User: The target is a cupin domain-containing protein from Streptosporangiaceae, possibly just one domain of it: EVVTFRHPGGGSARLLVGTDAPAILELWDWRLGPGEHHDGDAHPAGTREMLTVLEGQLTLSVYGRSHVVGPGEAVVFSADRPHRYANEHDEPLRFVMVVTEPPAPPDVLAENPHMTDE

The starting design is a nanobody: QVQLVESGGGSVQAGGSLRLSCAASGTTLSRYLMGWFRQAPGKEREGVAALIYYYGLTYYADSVKGRFTVSLDNAKNTVYLQMNSLKPEDTALYYCAAVRSRDYRGFSEGDFAYWGQGTQVTVSA

A model of the two together, with the target as the first chain:
């Protein structure tokens, strides 16, 4: 069962599915109520995020600019820098987001091989 | 092998605070869901808090929400559980646990791959 995670600025997210190496891909389901936001720190170099809005209006701030993304619209951006998702409107916001990261350095699980992540 | 070592347990009177630490070796925590569990005598081990590092996302059980805070020191590869306003019912053996965020299936004991040995927290009335 998937746990709903919360952010200090409000809102919630669920990690729906992800992949293993070599390409890290994650699919997220985000929900922000009116006035809620999430400040994202810079992810590892080369990380990109692609999202599409299902309900409401998303204000995406990145590259020192803000962009409004509405239902049925999609954006892709470099997430290896500070960024912010915000709901600056009166309606609930829901968007689905894919995160892709460059291949990670190998995990060091050498001392317990049966616990390796392949 | 991933090893998790808890510390910071001890005895405190009700209303007090403790900070537990979970130091990881054998991997970085950046790609893991880190969780804190506790087990009181005669009870099942229960999840109390969790953190997904890169996203700043947290989970707290209702019984500890507002009193406990989970955080990460990336430079030290260490997760903390700050426990404030402690109550006698918080008395338990506390465990740090980890699972790759991509392998996350839920927040039950069986969903986590790596475990520490536990640190005792005792809260007297």
């Amino acid at each position: 069962e998937v746990v709903t995670f919360r952010h200090p600025g409000g809102g919630s997210a669920r990690l729906l599915v992800g992949t293993d190496a070599p390409a890290i891909l994650e699919l997220w389901d985000w929900r922000l109520g009116p006035g809620e936001h999430h400040d994202g720190d810079a992810h590892p170099a080369g990380t990109r995020e692609m999202l599409t809005v299902l309900e409401g209006q998303l204000t995406l701030s990145v590259y020192g600019r803000s962009h409004v993304v509405g239902p049925g619209e999609a954006v892709v951006f470099s997430a290896d820098r500070p960024h912010r998702y915000a709901n600056e409107h009166d309606e609930p916001l829901r968007f689905v987001m894919v995160v892709t990261e460059p291949p990670a350095p190998p995990d060091v699980l050498a001392e317990n091989p049966h616990m390796t992540d392949e | 092998q991933v090893q998790l070592v808890e510390s910071g347990g001890g005895s405190v009177q009700a209303g007090g605070s403790l900070r537990l630490s979970c130091a990881a070796s054998g991997t970085t925590l950046s790609r893991y869901l880190m969780g804190w569990f506790r087990q009181a005598p005669g009870k099942e081990r229960e999840g109390v808090a969790a953190l997904i590092y890169y996203y700043g996302l947290t989970y707290y059980a209702d019984s500890v929400k507002g009193r406990f805070t989970v955080s990460l020191d990336n430079a030290k590869n260490t997760v903390y559980l700050q426990m404030n306003s402690l109550k006698p019912e918080d008395t338990a053996l506390y465990y740090c646990a980890a699972v790759r965020s991509r392998d996350y299936r839920g927040f039950s004991e069986g969903d986590f791959a790596y475990w520490g040995q536990g640190t005792q927290v005792t809260v007297s009335a």

How does it sit on the target?

Expert: All structures and binding outcomes here are computed predictions, not measurements. Numbering is sequential along each chain, with no antibody scheme.

The binder's L33, I52, L57 and Y59 gather around target F5, while binder Y55 and L57 lie against target W28. In CDR1, R31 forms a salt bridge with target E101, and CDR3 reaches target V3, D20 and I24.

User: The first trial is Y104->F + R105->Y, in CDR3. Y104 rests on target V3 and hydrogen-bonds to its backbone, while R105 grazes target E1 and V2. Is the variant expected to keep, gain or lose binding?

Expert: It is likely to lose binding. No reliable pose emerges, so contacts cannot show which change is responsible. The starting design remains the reference, the best so far, on which each trial builds.

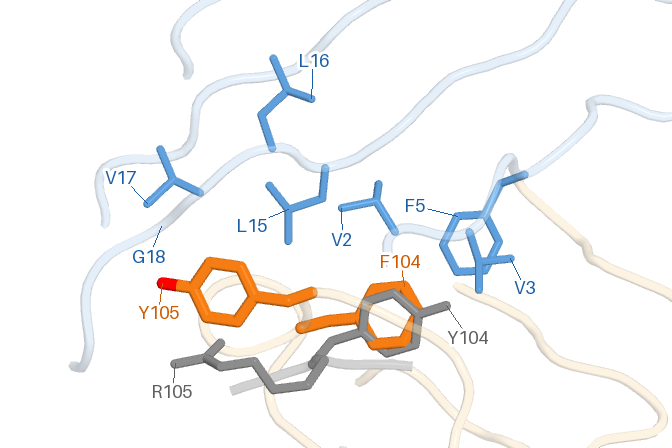
Y104->F + R105->Y near target V2, V3 and F5, with old side chains gray, new ones orange and target residues blue. In every panel, a dashed line is a polar contact in that particular model; the text counts only contacts that most of the models share.

User: Next is L57->D + Y114->F. In CDR2, L57 nestles among target F5, R6, H7, A13, W28 and W30, while Y114 in CDR3 has no lasting contact. Should I expect binding to stay intact or change?

Expert: Expect a change for the worse, so both are dropped. The pose is uncertain. Burying a charge among aromatic rings is a plausible cause, though the aspartate is not tested alone.

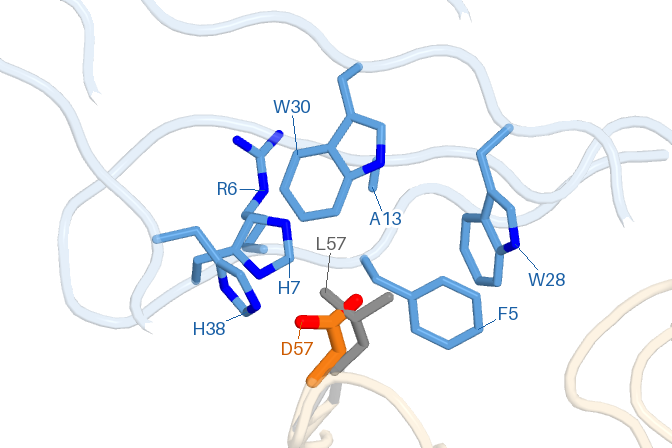
L57->D among target F5, H7, W28 and W30.

User: Y114->N alone alters that same noncontacting position. Is it predicted to be the better binder?

Expert: No, it is predicted comparable, and the reference stays. The tyrosine may matter little, but the variant cannot be placed with confidence, so that reading is tentative.

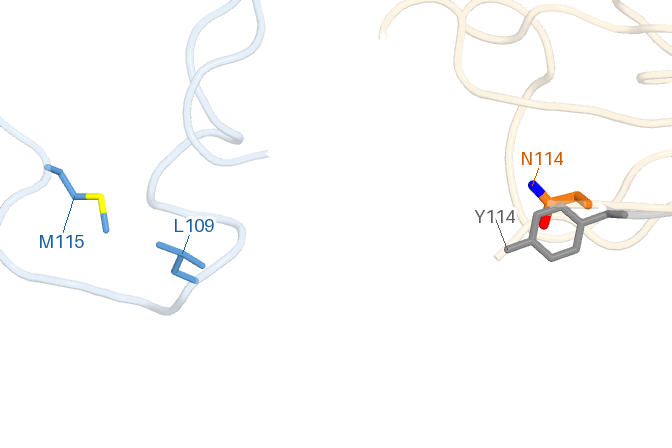
Y114->N, shown with target L109 and M115.

User: R102->H replaces a CDR3 arginine lying against target D20 and I24. Does the variant lose affinity?

Expert: No, it gains a great deal of predicted affinity and becomes the reference. H102 touches target G18, T19, D20, I24 and E26, with a backbone hydrogen bond to E26. Binder R31 and Y55 gain packing against target E101 and H38 respectively, while binder L57 leaves target A13. The compact ring probably fits this loop and strand better than a long, flexible arginine.

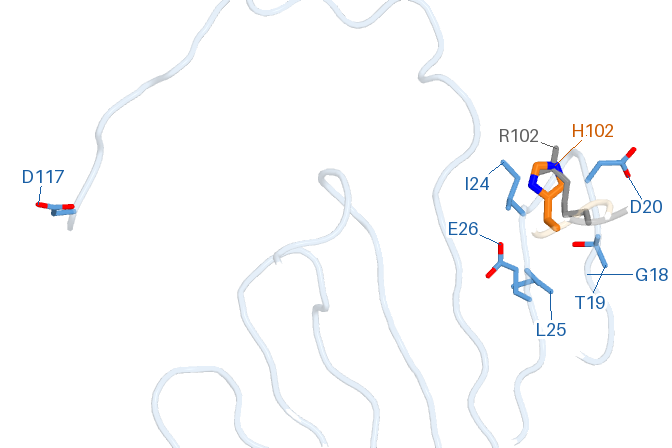
R102->H beside target T19, D20, I24 and E26.

User: Consider R31->K + T58->L. R31 now forms salt bridges with target E26 and E101, and T58 in CDR2 hydrogen-bonds to the backbone of target R6. Is binding impaired?

Expert: Not at all; predicted binding is enhanced, and both changes carry forward. K31 keeps only the bridge to target E101. L58 retains the backbone pairing with target R6 and adds contact with target P8, although binder H102 loses packing against target T19 and D20. Leucine against proline is a reasonable nonpolar match, but either change could supply the gain.

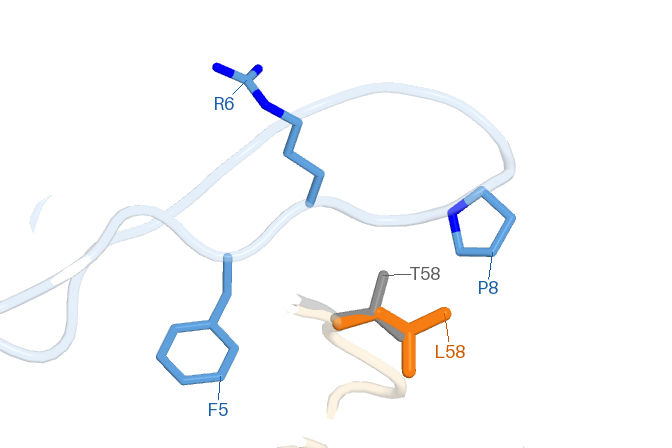
T58->L beside target F5, R6 and P8.

User: In CDR3, S101->P + F107->R replaces a serine hydrogen-bonded to target E26 and a phenylalanine that skims target E1 and V3. Does binding go up, down or stay flat?

Expert: Down, in the prediction, so neither is kept. P101 touches target E26 without the hydrogen bond, and R107 finds no stable partner. Binder Y55 gains target E49 and M97, but binder K31 loses its salt bridge and H102 its backbone bond to target E26. Those polar losses may outweigh the gains.

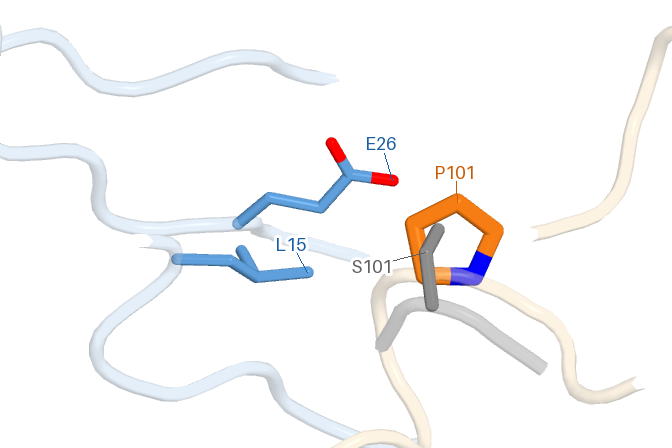
S101->P near target L15 and E26.

User: I52->R alters a CDR2 residue pressed against target F5 and W28. Is binding likely to be kept, gained or lost?

Expert: Likely lost, by a large margin, and the reference stands. There is no dependable pose to inspect, but a long, charged side chain probably suits this aromatic patch poorly.

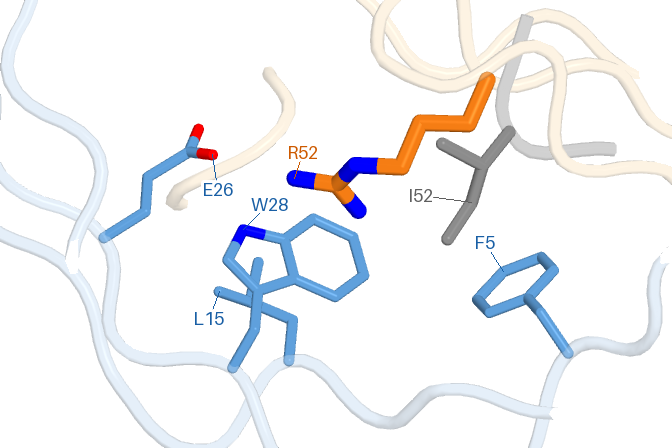
I52->R near target F5, L15, E26 and W28.

User: S101->T returns to the serine bonded to target E26. Should I expect it to leave binding intact?

Expert: Yes, expect it intact, with the reference unchanged. T101 keeps the hydrogen bond, presumably through its own hydroxyl, and adds contact with target L15 for no clear benefit.

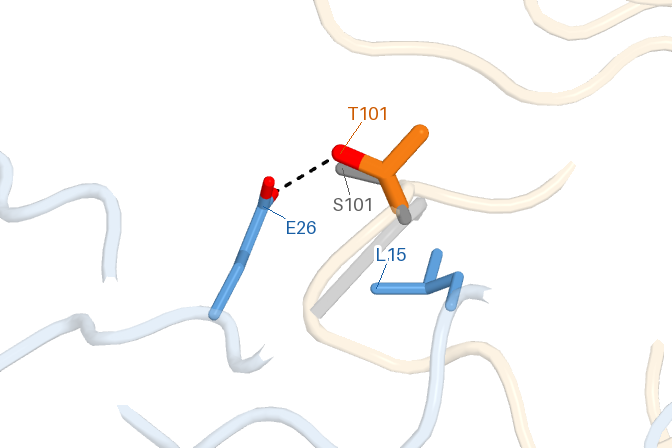
S101->T beside target L15 and E26.

User: Now Y54->R + H102->T. Y54 in CDR2 hydrogen-bonds to target H43 and the backbone of target D41, while H102 engages target T19, I24 and E26. Is this predicted to bind better?

Expert: No, it is predicted worse and is set aside. R54 still touches target H43 and forms salt bridges with target E26 and E101. T102 meets target G18, T19 and D20, but no longer I24 or E26. Binder R100 also pairs with target D20. The new charge pairs apparently cannot replace the fit of one or both rings.

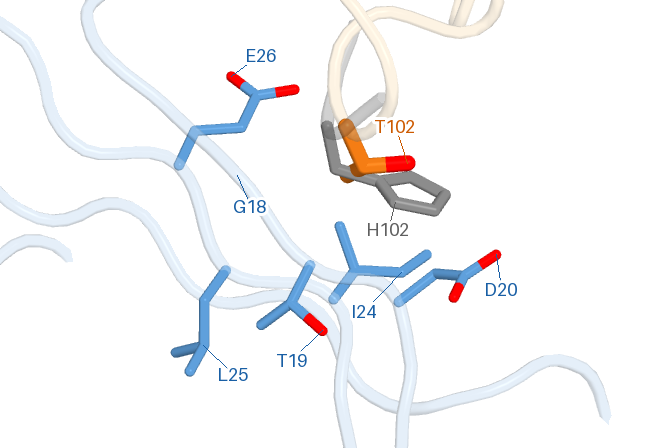
H102->T near target G18, T19, D20 and I24.

User: Take Y55->H + R105->K. Y55 in CDR2 lies against target W28, W30 and H38, and R105 now hydrogen-bonds to the backbone of target G18. Does the variant lose affinity?

Expert: Yes, predicted affinity falls sharply, so the reference holds. H55 keeps both target tryptophans and the backbone bond to target H38, but loses its packing against H38. K105 merely brushes target V2. The smaller ring, the missing bond to target G18, or both could be responsible.

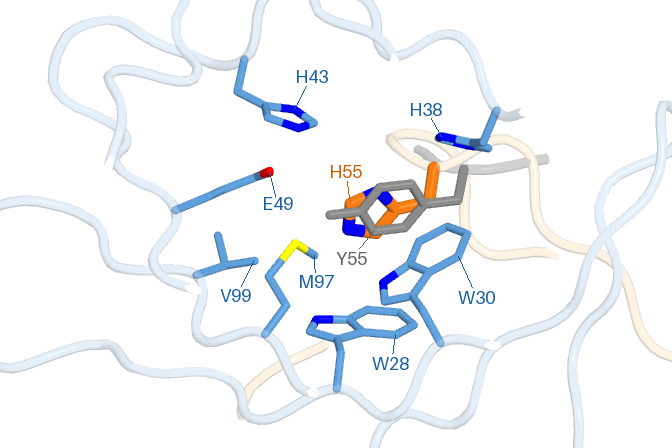
Y55->H among target W28, W30 and H38.

User: With S101->T + Y104->F, the old serine bonds to target E26, and the old tyrosine touches target V2 and L15 and bonds to the backbone of target V3. Is binding impaired?

Expert: No, it is predicted to be preserved, though the pair is not adopted. T101 rests against target E26 and W28, and F104 against target V3 and F5. Both old hydrogen bonds disappear, as does binder H102's bond to target E26, so new packing may roughly offset polar losses.

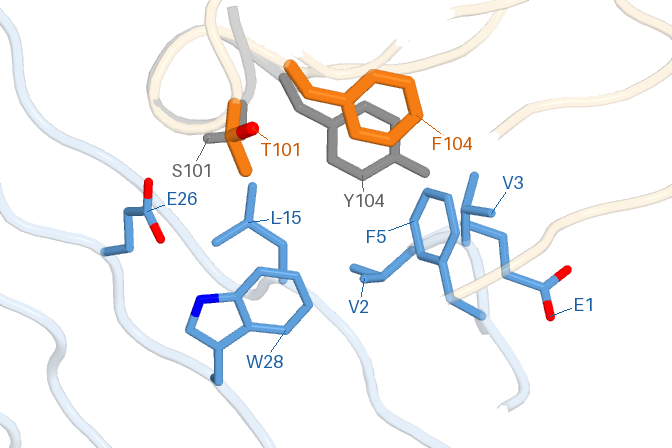
S101->T + Y104->F near target V3, F5, E26 and W28.

User: Y53->W + Y104->F pairs a CDR2 position lacking any regular contact with that same tyrosine by target V2, V3 and L15. Up, down or flat?

Expert: Up, as modelled, and this becomes the reference. W53 still has no consistent partner, and F104 again meets target V3 and F5. Binder Y54 gains target G40 and binder F107 gains target V3, while binder A50 leaves target F5 and binder S101 loses its hydrogen bond. W53 might shape its loop indirectly, but the contacts do not clearly explain the gain.

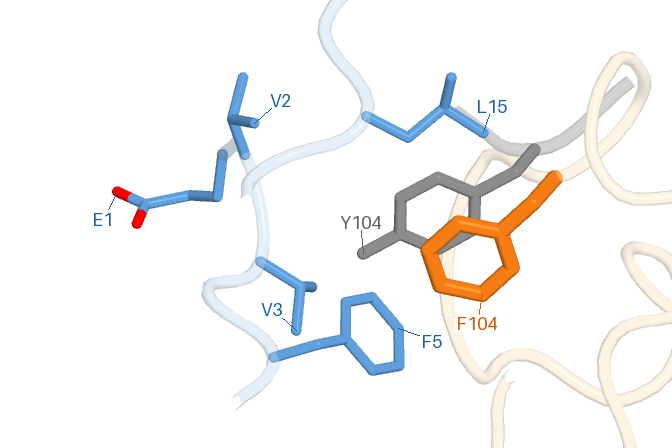
Y104->F beside target V3, F5 and L15.

User: L58->P replaces the leucine that touches target P8 and pairs its backbone with target R6. Is it expected to keep, gain or lose binding?

Expert: It is expected to lose heavily, so leucine stays. P58 retains a backbone bond to target R6 and touches target R6 and H7 instead of P8, while binder L57 loses target R6. Proline restricts the backbone and lacks an amide hydrogen, which may strain the pairing along this strand.

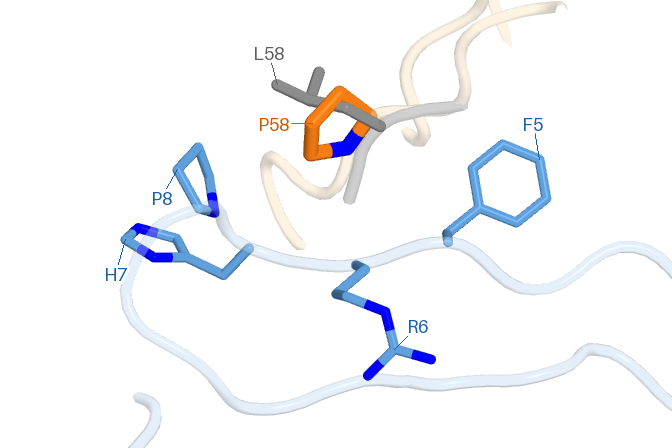
L58->P along target R6, H7 and P8.

User: Then Y54->S + H102->Y. Y54 currently contacts target G40, D41, H43 and H83, and H102 contacts target T19, I24 and E26. Should I expect binding to hold or change?

Expert: Expect it to change greatly for the worse, leaving the reference in place. No trustworthy pose is available. Serine may leave a gap, or tyrosine may crowd the histidine's site, but the two effects cannot be separated.

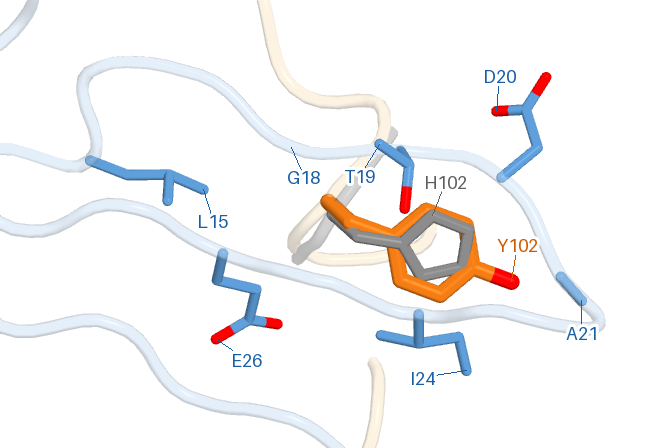
H102->Y near target T19, D20, I24 and E26.

User: In I52->V + S101->T, the isoleucine sits against target F5 and W28, and the serine now only grazes target L15 and E26. Is this predicted to be the better binder?

Expert: Yes, it is predicted better, and both changes are kept. V52 holds the same partners, and T101 meets target E26 and W28. Binder L57 gains target A13 and W28, and binder F104 gains target L15, although binder H102 loses its backbone bond to target E26. The smaller valine may let its neighbours settle closer. Threonine alone is neutral on an earlier reference, but valine is never tested separately, so the gain may need both.

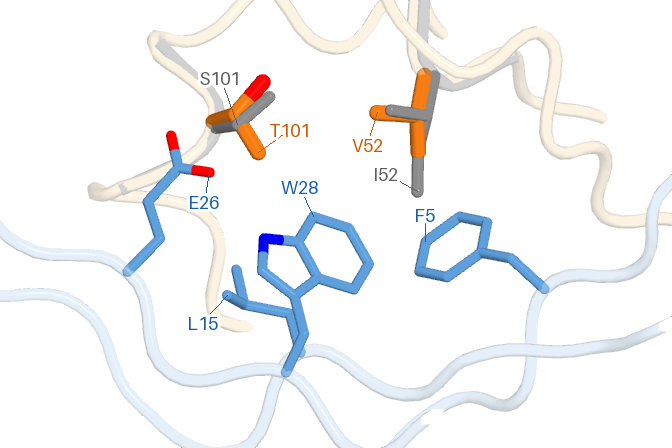
I52->V + S101->T near target F5, L15, E26 and W28.

User: Which design is best overall?

Expert: The current reference, carrying R31->K + I52->V + Y53->W + T58->L + S101->T + R102->H + Y104->F. It is predicted to bind far better than the start, with a confidently modelled interface.

Its sequence is: QVQLVESGGGSVQAGGSLRLSCAASGTTLSKYLMGWFRQAPGKEREGVAALVWYYGLLYYADSVKGRFTVSLDNAKNTVYLQMNSLKPEDTALYYCAAVRTHDFRGFSEGDFAYWGQGTQVTVSA

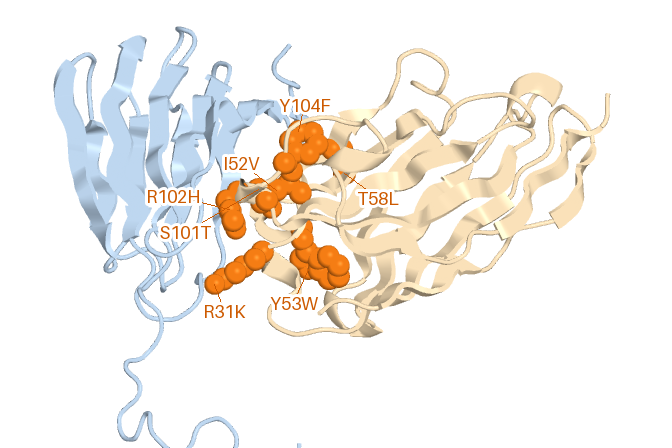
The whole final complex, with the target pale blue, the binder pale orange and side chains that differ from the start as orange spheres.

User: What does this target want from a binder?

Expert: The predictions favor nonpolar cover over target V3, F5, L15, W28 and W30, supplied by binder L33, V52, Y55, L57, Y59 and F104. Binder position 52 suits a small branched side chain, and 58 suits a leucine that pairs its backbone with target R6 and reaches target P8.

Histidine at binder 102, against target T19, I24 and E26, is the clearest single gain. With less direct support, the predictions also favor tyrosine at binder 54 for target D41 and H43, a positive charge at binder 31 for target E101, and serine or threonine at binder 101.

They argue most clearly against arginine at binder 52 and proline at 58. Aspartate at 57, proline at 101, and replacing binder Y54, Y55, H102 or R105 also look unfavorable, though that evidence comes only from paired changes.